# Minibinder variants against a nuclear transport factor 2 family protein

The target is a nuclear transport factor 2 family protein from Flavobacteriaceae, and its sequence here may be a single domain. The modelled site lies mostly on its β-strands, with some neighboring loop and helix residues.

Target sequence: MDYVKKAQEFLDKAYSGDMDGAREMLHEDMVLKMGGNSALAGEHQGKDGFFGNFGKMMELSQGSYKLTKVHEWVNADKKALLIAEEYVEKNGKEYKFDRIVQYSFDGDLINYVRIYEGDPEIADAAFS

Starting minibinder, 63 residues: MPERRERIGDTSPDAVYRYAAHVSSPGLSFRMLYNVFNALVPGPDEPDVPFDEFMAMLEEVRQ

Folding the sequences together gives this model.
Amino acid sequence: MDYVKKAQEFLDKAYSGDMDGAREMLHEDMVLKMGGNSALAGEHQGKDGFFGNFGKMMELSQGSYKLTKVHEWVNADKKALLIAEEYVEKNGKEYKFDRIVQYSFDGDLINYVRIYEGDPEIADAAFS
Amino acid sequence: MPERRERIGDTSPDAVYRYAAHVSSPGLSFRMLYNVFNALVPGPDEPDVPFDEFMAMLEEVRQ
């Protein structure tokens, strides 16, 4: 299966505002594990945990959070990795940091998302 | 790609390092390489490899 294509479809739906379509791609019992040491960190249960954490991320970044560069997509057995540079601007300061987003699949549905911080001190500051 | 259920401990350090390096973009930091390794190589429900262990394997490959 092309897990990268599936993960890209999920992101396209979420960023285009098709939130119902994005939610349909998540397993009911999915888990998000968020790296770093900010208020976003830790495990977040279910679809509501996932989108709630995303909403908090937008709030903490004062709406400035965005993905600015895709370094690479990796397709592996039942998972896809997004390797990316991300960006926050708040209070007159810019934050640029690398992340990996792992999308693990159970069949056609995402059952686990893990975000690895490449620059955890920068990310913690961006989301403080 | 090998099946994701295999334990990493059955793989030589050289193979593990080359695998992680093959999937990374040029210029990724050591922490990013470590993150790629832990996203790809430990099986489900296995813990992350300790960073010191990863760095020791990386050092071995570079020599």

All structures here are predicted, and each effect reflects a computed assessment of the interface rather than a measurement. Each step makes one or more substitutions in the binder and is compared with the reference, the best design up to that point. Substitutions carry forward only when a variant becomes the reference.

## The second helix and the binder's loops

D48A lowers predicted affinity relative to the starting design. The aspartate sits in a loop and forms a salt bridge with target R114. Alanine cannot pair with that charge, which probably explains the loss, although the variant's own placement is uncertain.

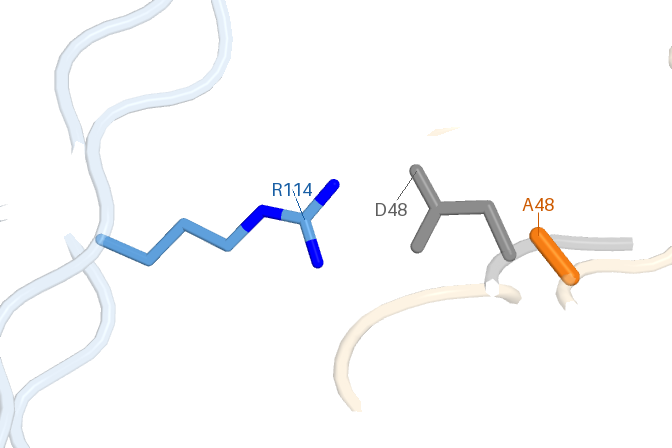
D48A beside target R114, with the old side chain in gray, the new one in orange and the target in blue. These views use one predicted model apiece and draw its polar contacts as dashes; the text goes by what most predictions agree on, which may be fewer bonds.

R4K/N38R/L40P is strongly disfavored by the calculation. In the reference, binder R4 has no lasting contact, N38 grazes target Y116, and binder L40 rests against target V74 and L81. No reliable pose emerges for the variant. Proline could both remove that packing and distort the second helix, but its effect cannot be separated from the other two.

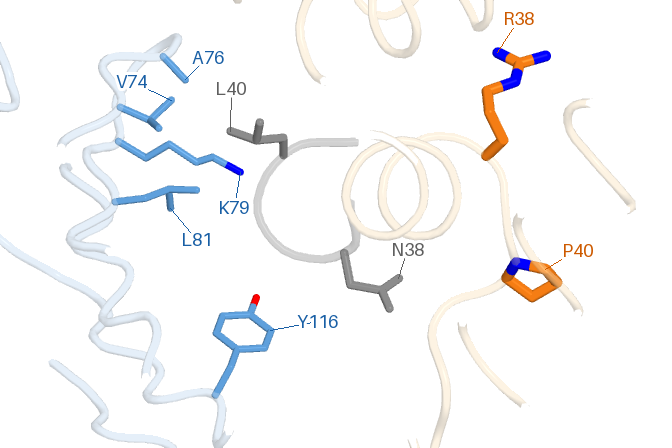
L40P and N38R laid onto the earlier pose, with target V74, A76, K79, L81 and Y116.

S25P leaves predicted affinity about the same. The loop serine only brushes target E72, and proline makes no persistent contact, so that touch appears to matter little.

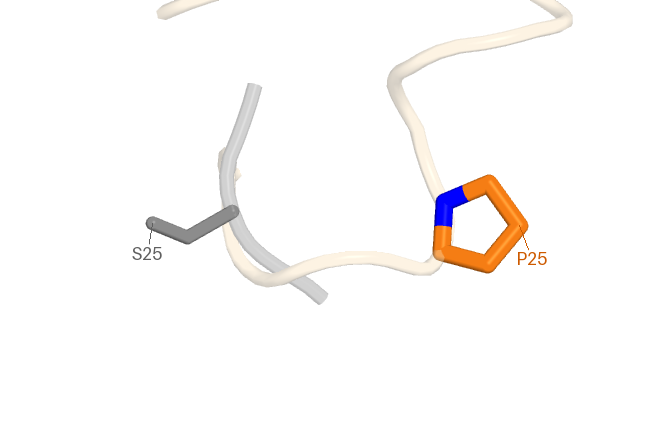
S25P, with the old binder laid onto the new pose and no target residue close enough to draw.

With R4L, predicted affinity is essentially unchanged. The pose shifts, but neither arginine nor leucine at this loop position engages the target consistently.

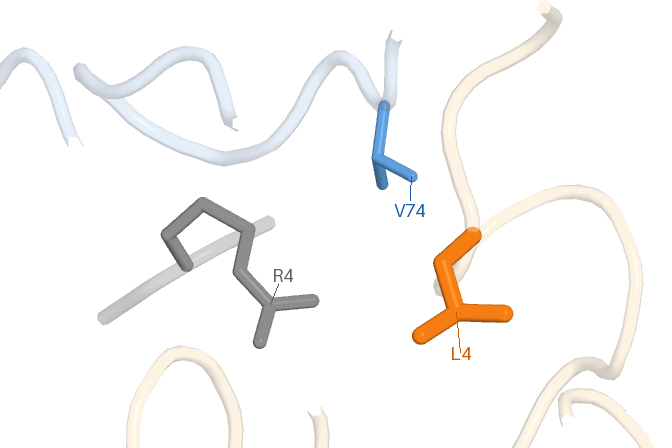
R4L near target V74, with the old binder laid onto the new pose.

M32A gives much lower predicted affinity. From the second helix, the methionine lies across target D98, R99, I100 and G118. Alanine is probably too short to cover this surface, and the variant cannot be placed with confidence.

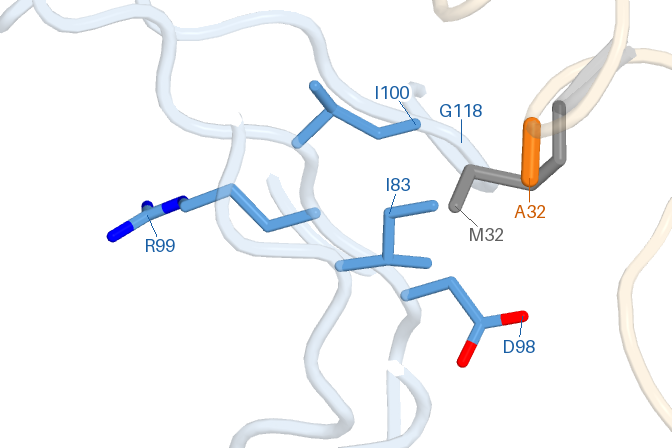
M32A with target I83, D98, R99, I100 and G118.

The calculation strongly disfavors S24K/S29V/A39M and finds no dependable pose for it. The two loop serines only skim target E72 and G118, respectively. Binder A39, in the second helix, fits against target L81 and Y116 while its backbone hydrogen-bonds to target K79. Crowding by methionine is a plausible cause, though this step does not isolate it.

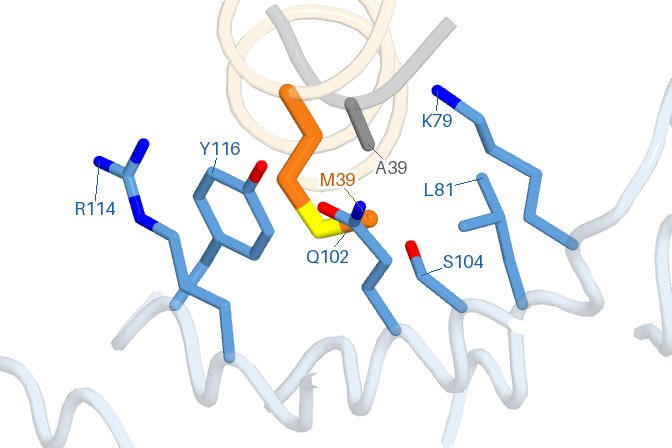
A39M laid onto the earlier pose, with target K79, L81, Q102, S104, R114 and Y116.

## The strand edge and the adjoining sheet face

E6S raises predicted affinity and becomes the reference. The glutamate, in the binder's first strand, has no stable partner. Serine hydrogen-bonds to target E72, and its backbone pairs with those of target W73 and N75. Binder E3 also gains hydrogen bonds to target Q8 and W73 and lies against the latter. Removing a negative charge near target E72 may let the two strands come together.

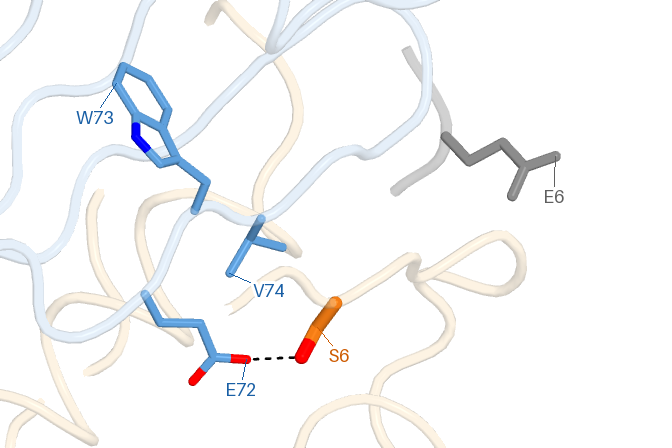
E6S with target E72, W73 and V74, the old binder laid onto the new pose.

Predicted affinity is lower with M32L, and the binding mode becomes uncertain. Leucine is hydrophobic too, but it is shorter and branched. It may be unable to follow the surface from target D98, R99 and I100 to G118 as the flexible methionine does.

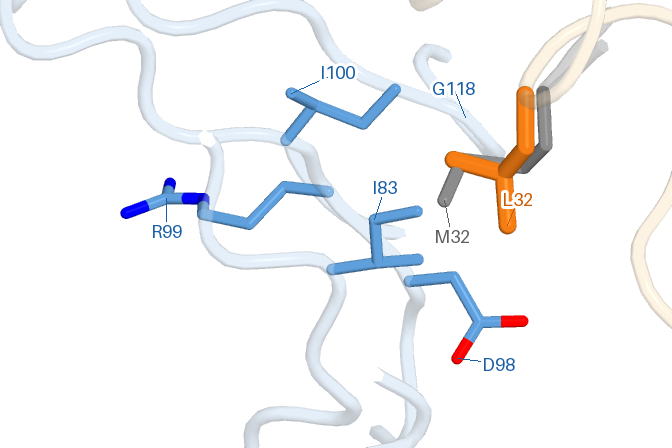
M32L with target I83, D98, R99, I100 and G118.

R7K/Y19R/L28Y is disfavored by the calculation. In the reference, binder R7 lightly touches target N75, binder Y19 in the first helix hydrogen-bonds to target E72, and the binder's loop residue L28 sits against target H71 and I83. Either of the latter two interactions could be disturbed, but the variant has no trustworthy pose and no single substitution can be blamed.

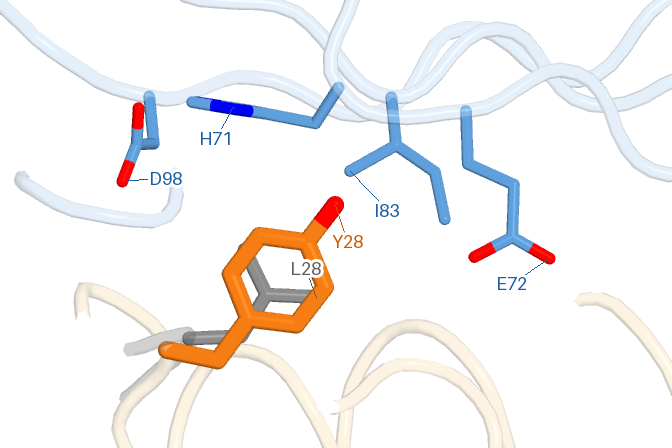
L28Y with target H71, E72, I83 and D98.

R7T gives higher predicted affinity and joins E6S in the reference. Arginine and threonine both just graze target N75, so the contacts do not explain the gain. Threonine's preference for β-structure might steady the binder's strand.

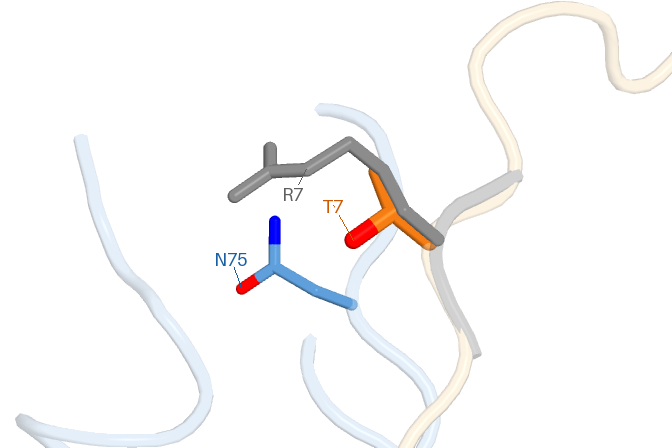
R7T beside target N75.

## The helices across the sheet

L40F lowers predicted affinity. In the current reference this leucine contacts target L81, whereas phenylalanine also reaches target V74, A76 and K79, and binder R31 gains packing against target P120. The added contacts do not account for the loss. The rigid ring may simply fit less comfortably between helix and sheet.

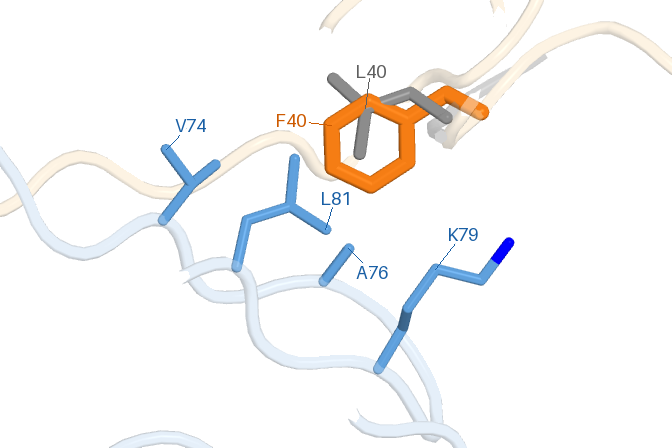
L40F with target V74, A76, K79 and L81.

The calculation disfavors Y19Q. Tyrosine's hydrogen bond to target E72 disappears, and glutamine finds no regular partner. The cost could come from losing either that bond or the aromatic ring, since this substitution removes both.

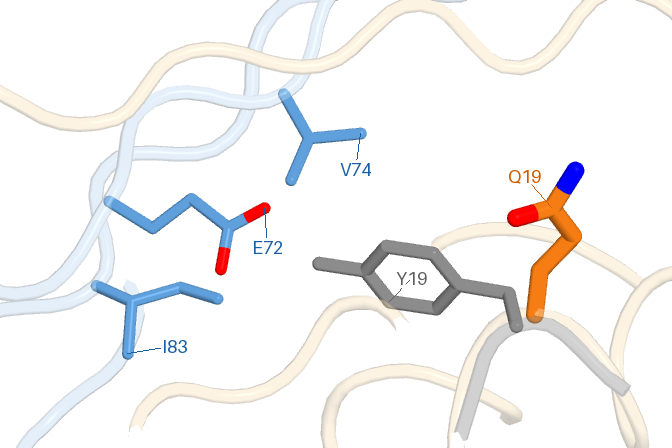
Y19Q with target E72, V74 and I83.

S25N makes no appreciable difference to predicted affinity. Serine has no lasting contact in this reference, and asparagine only skims target H71, E72 and I83. Together with S25P, this suggests a tolerant loop position at the rim of the site.

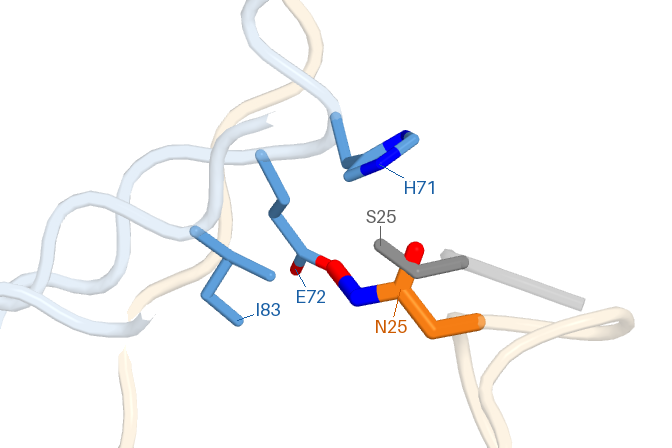
S25N with target H71, E72 and I83.

With L40R, predicted affinity is far lower. Leucine's nonpolar contact with target L81 gives way to a poorly defined complex. Arginine would put a charge against a hydrophobic patch, and since phenylalanine is also disfavored, the position seems sensitive to both polarity and shape.

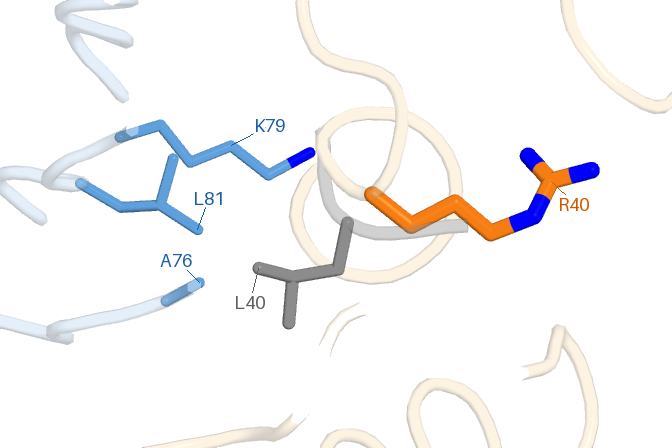
L40R with target A76, K79 and L81.

A39K is strongly disfavored, leaving the binder without a reliable placement. Alanine lets the second helix sit close to target L81 and Y116, with its backbone in hydrogen-bonding reach of target K79. A long, charged lysine probably has no room there, a reading that also fits the variant containing A39M.

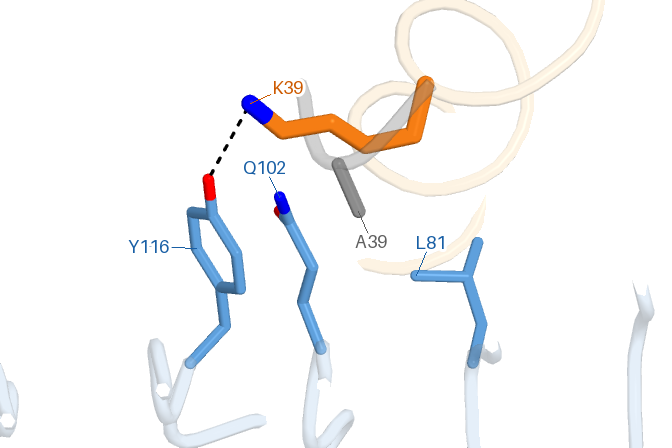
A39K with target L81, Q102 and Y116.

## The amino-terminal segment and both helices

M1G is favored by the calculation and is carried into the reference. Neither methionine nor glycine at the binder's amino terminus holds a contact with the target, so the interface offers no direct explanation.

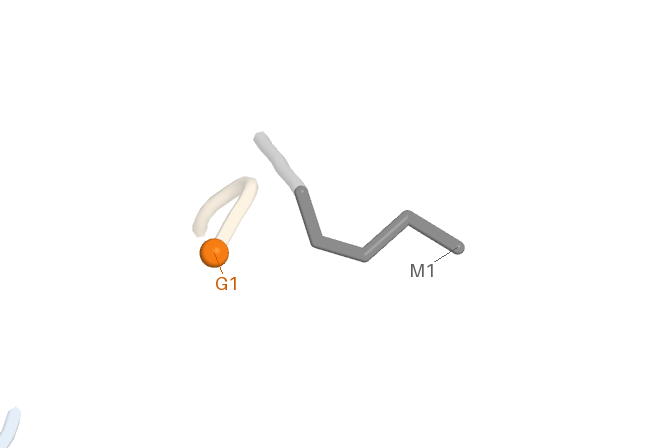
M1G, with no target residue close enough to draw.

Predicted affinity stays about level with R5V. The strand arginine forms a salt bridge with target D2 and leans on target V4. Valine loses the bridge, keeps the V4 contact and adds one with target W73, so nonpolar packing may make up for the lost charge pair.

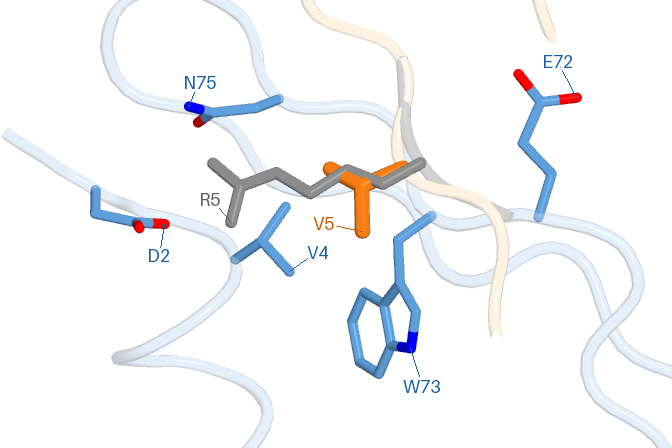
R5V with target D2, V4, E72, W73 and N75.

R5D/M32Y/A39H gives far lower predicted affinity and no convincing pose. Aspartate puts a like charge where arginine pairs with target D2. Tyrosine brings a rigid ring to methionine's place around target I100 and G118, and histidine adds bulk where alanine meets target L81 and Y116. Each could contribute, and their shares are unknown.

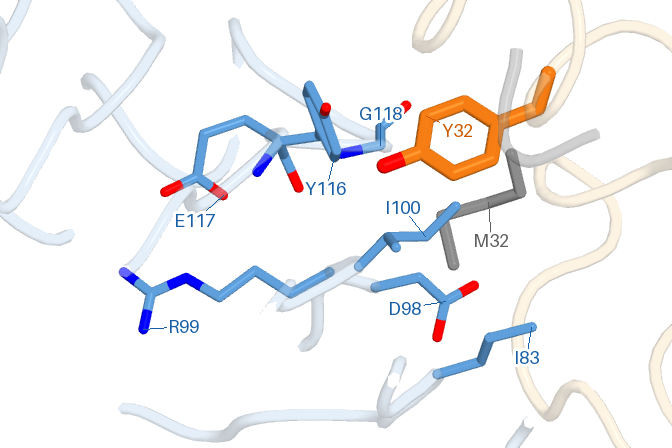
M32Y with target I83, D98, R99, I100, Y116, E117 and G118.

Y19F/L33R/Y34W gives far higher predicted affinity and becomes the reference. Binder position 19 trades its hydrogen bond to target E72 for packing against target V74. Positions 33 and 34, in the second helix, have no sustained target contact before or after. Elsewhere, binder R4 gains a salt bridge with target E72, binder T7 settles against target N75, and binder I8 moves from target V74 to A76. Binder A39 loses a backbone hydrogen bond to target Y116.

One reading is that phenylalanine keeps the ring that glutamine lacks while freeing target E72 for binder R4. The other two substitutions could act through the binder's own fold, however, so the gain belongs to the set.

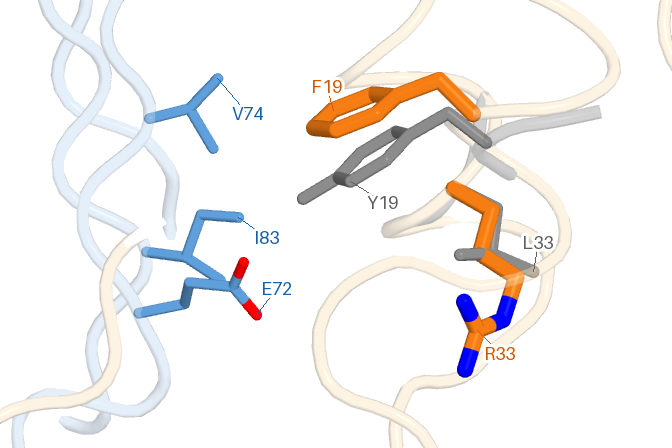
Y19F and L33R with target E72, V74 and I83.

## The whole interface

The best design overall carries M1G/E6S/R7T/Y19F/L33R/Y34W. Its predicted affinity is far higher than that of the start, and its interface is modelled with confidence.

Final sequence: GPERRSTIGDTSPDAVYRFAAHVSSPGLSFRMRWNVFNALVPGPDEPDVPFDEFMAMLEEVRQ

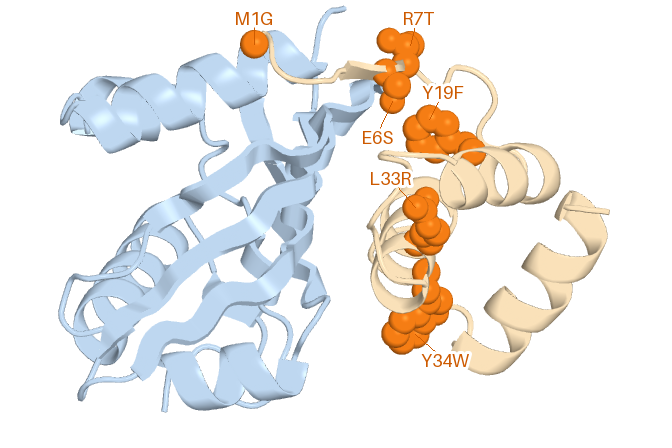
The final complex, with the target in pale blue, the binder in pale orange and side chains that differ from the start as orange spheres.

The predictions favor a binder that lays a closely fitted helix across the target's sheet. Binder position 32 does best with flexible methionine over target D98, R99, I100 and G118, where alanine and leucine both fall short. Position 39 favors a small alanine against target L81 and Y116, and position 40 a leucine against target L81. Beyond the helix, aspartate at binder position 48 supplies a partner for target R114.

They also favor a binder strand paired with the backbone of target W73 and N75, with serine at position 6 and threonine at position 7. An aromatic residue appears to suit binder position 19, with the best result coming from phenylalanine against target V74, tested only alongside binder R33 and W34. Binder positions 5 and 25 tolerate the single substitutions tried. Position 4 accepts leucine in the starting design, though its arginine pairs with target E72 in the final one.

The choices to avoid, by these predictions, are glutamate at binder position 6, glutamine at 19, a shortened side chain at 32, a long or bulky one at 39, arginine or phenylalanine at 40, and loss of the negative charge at 48.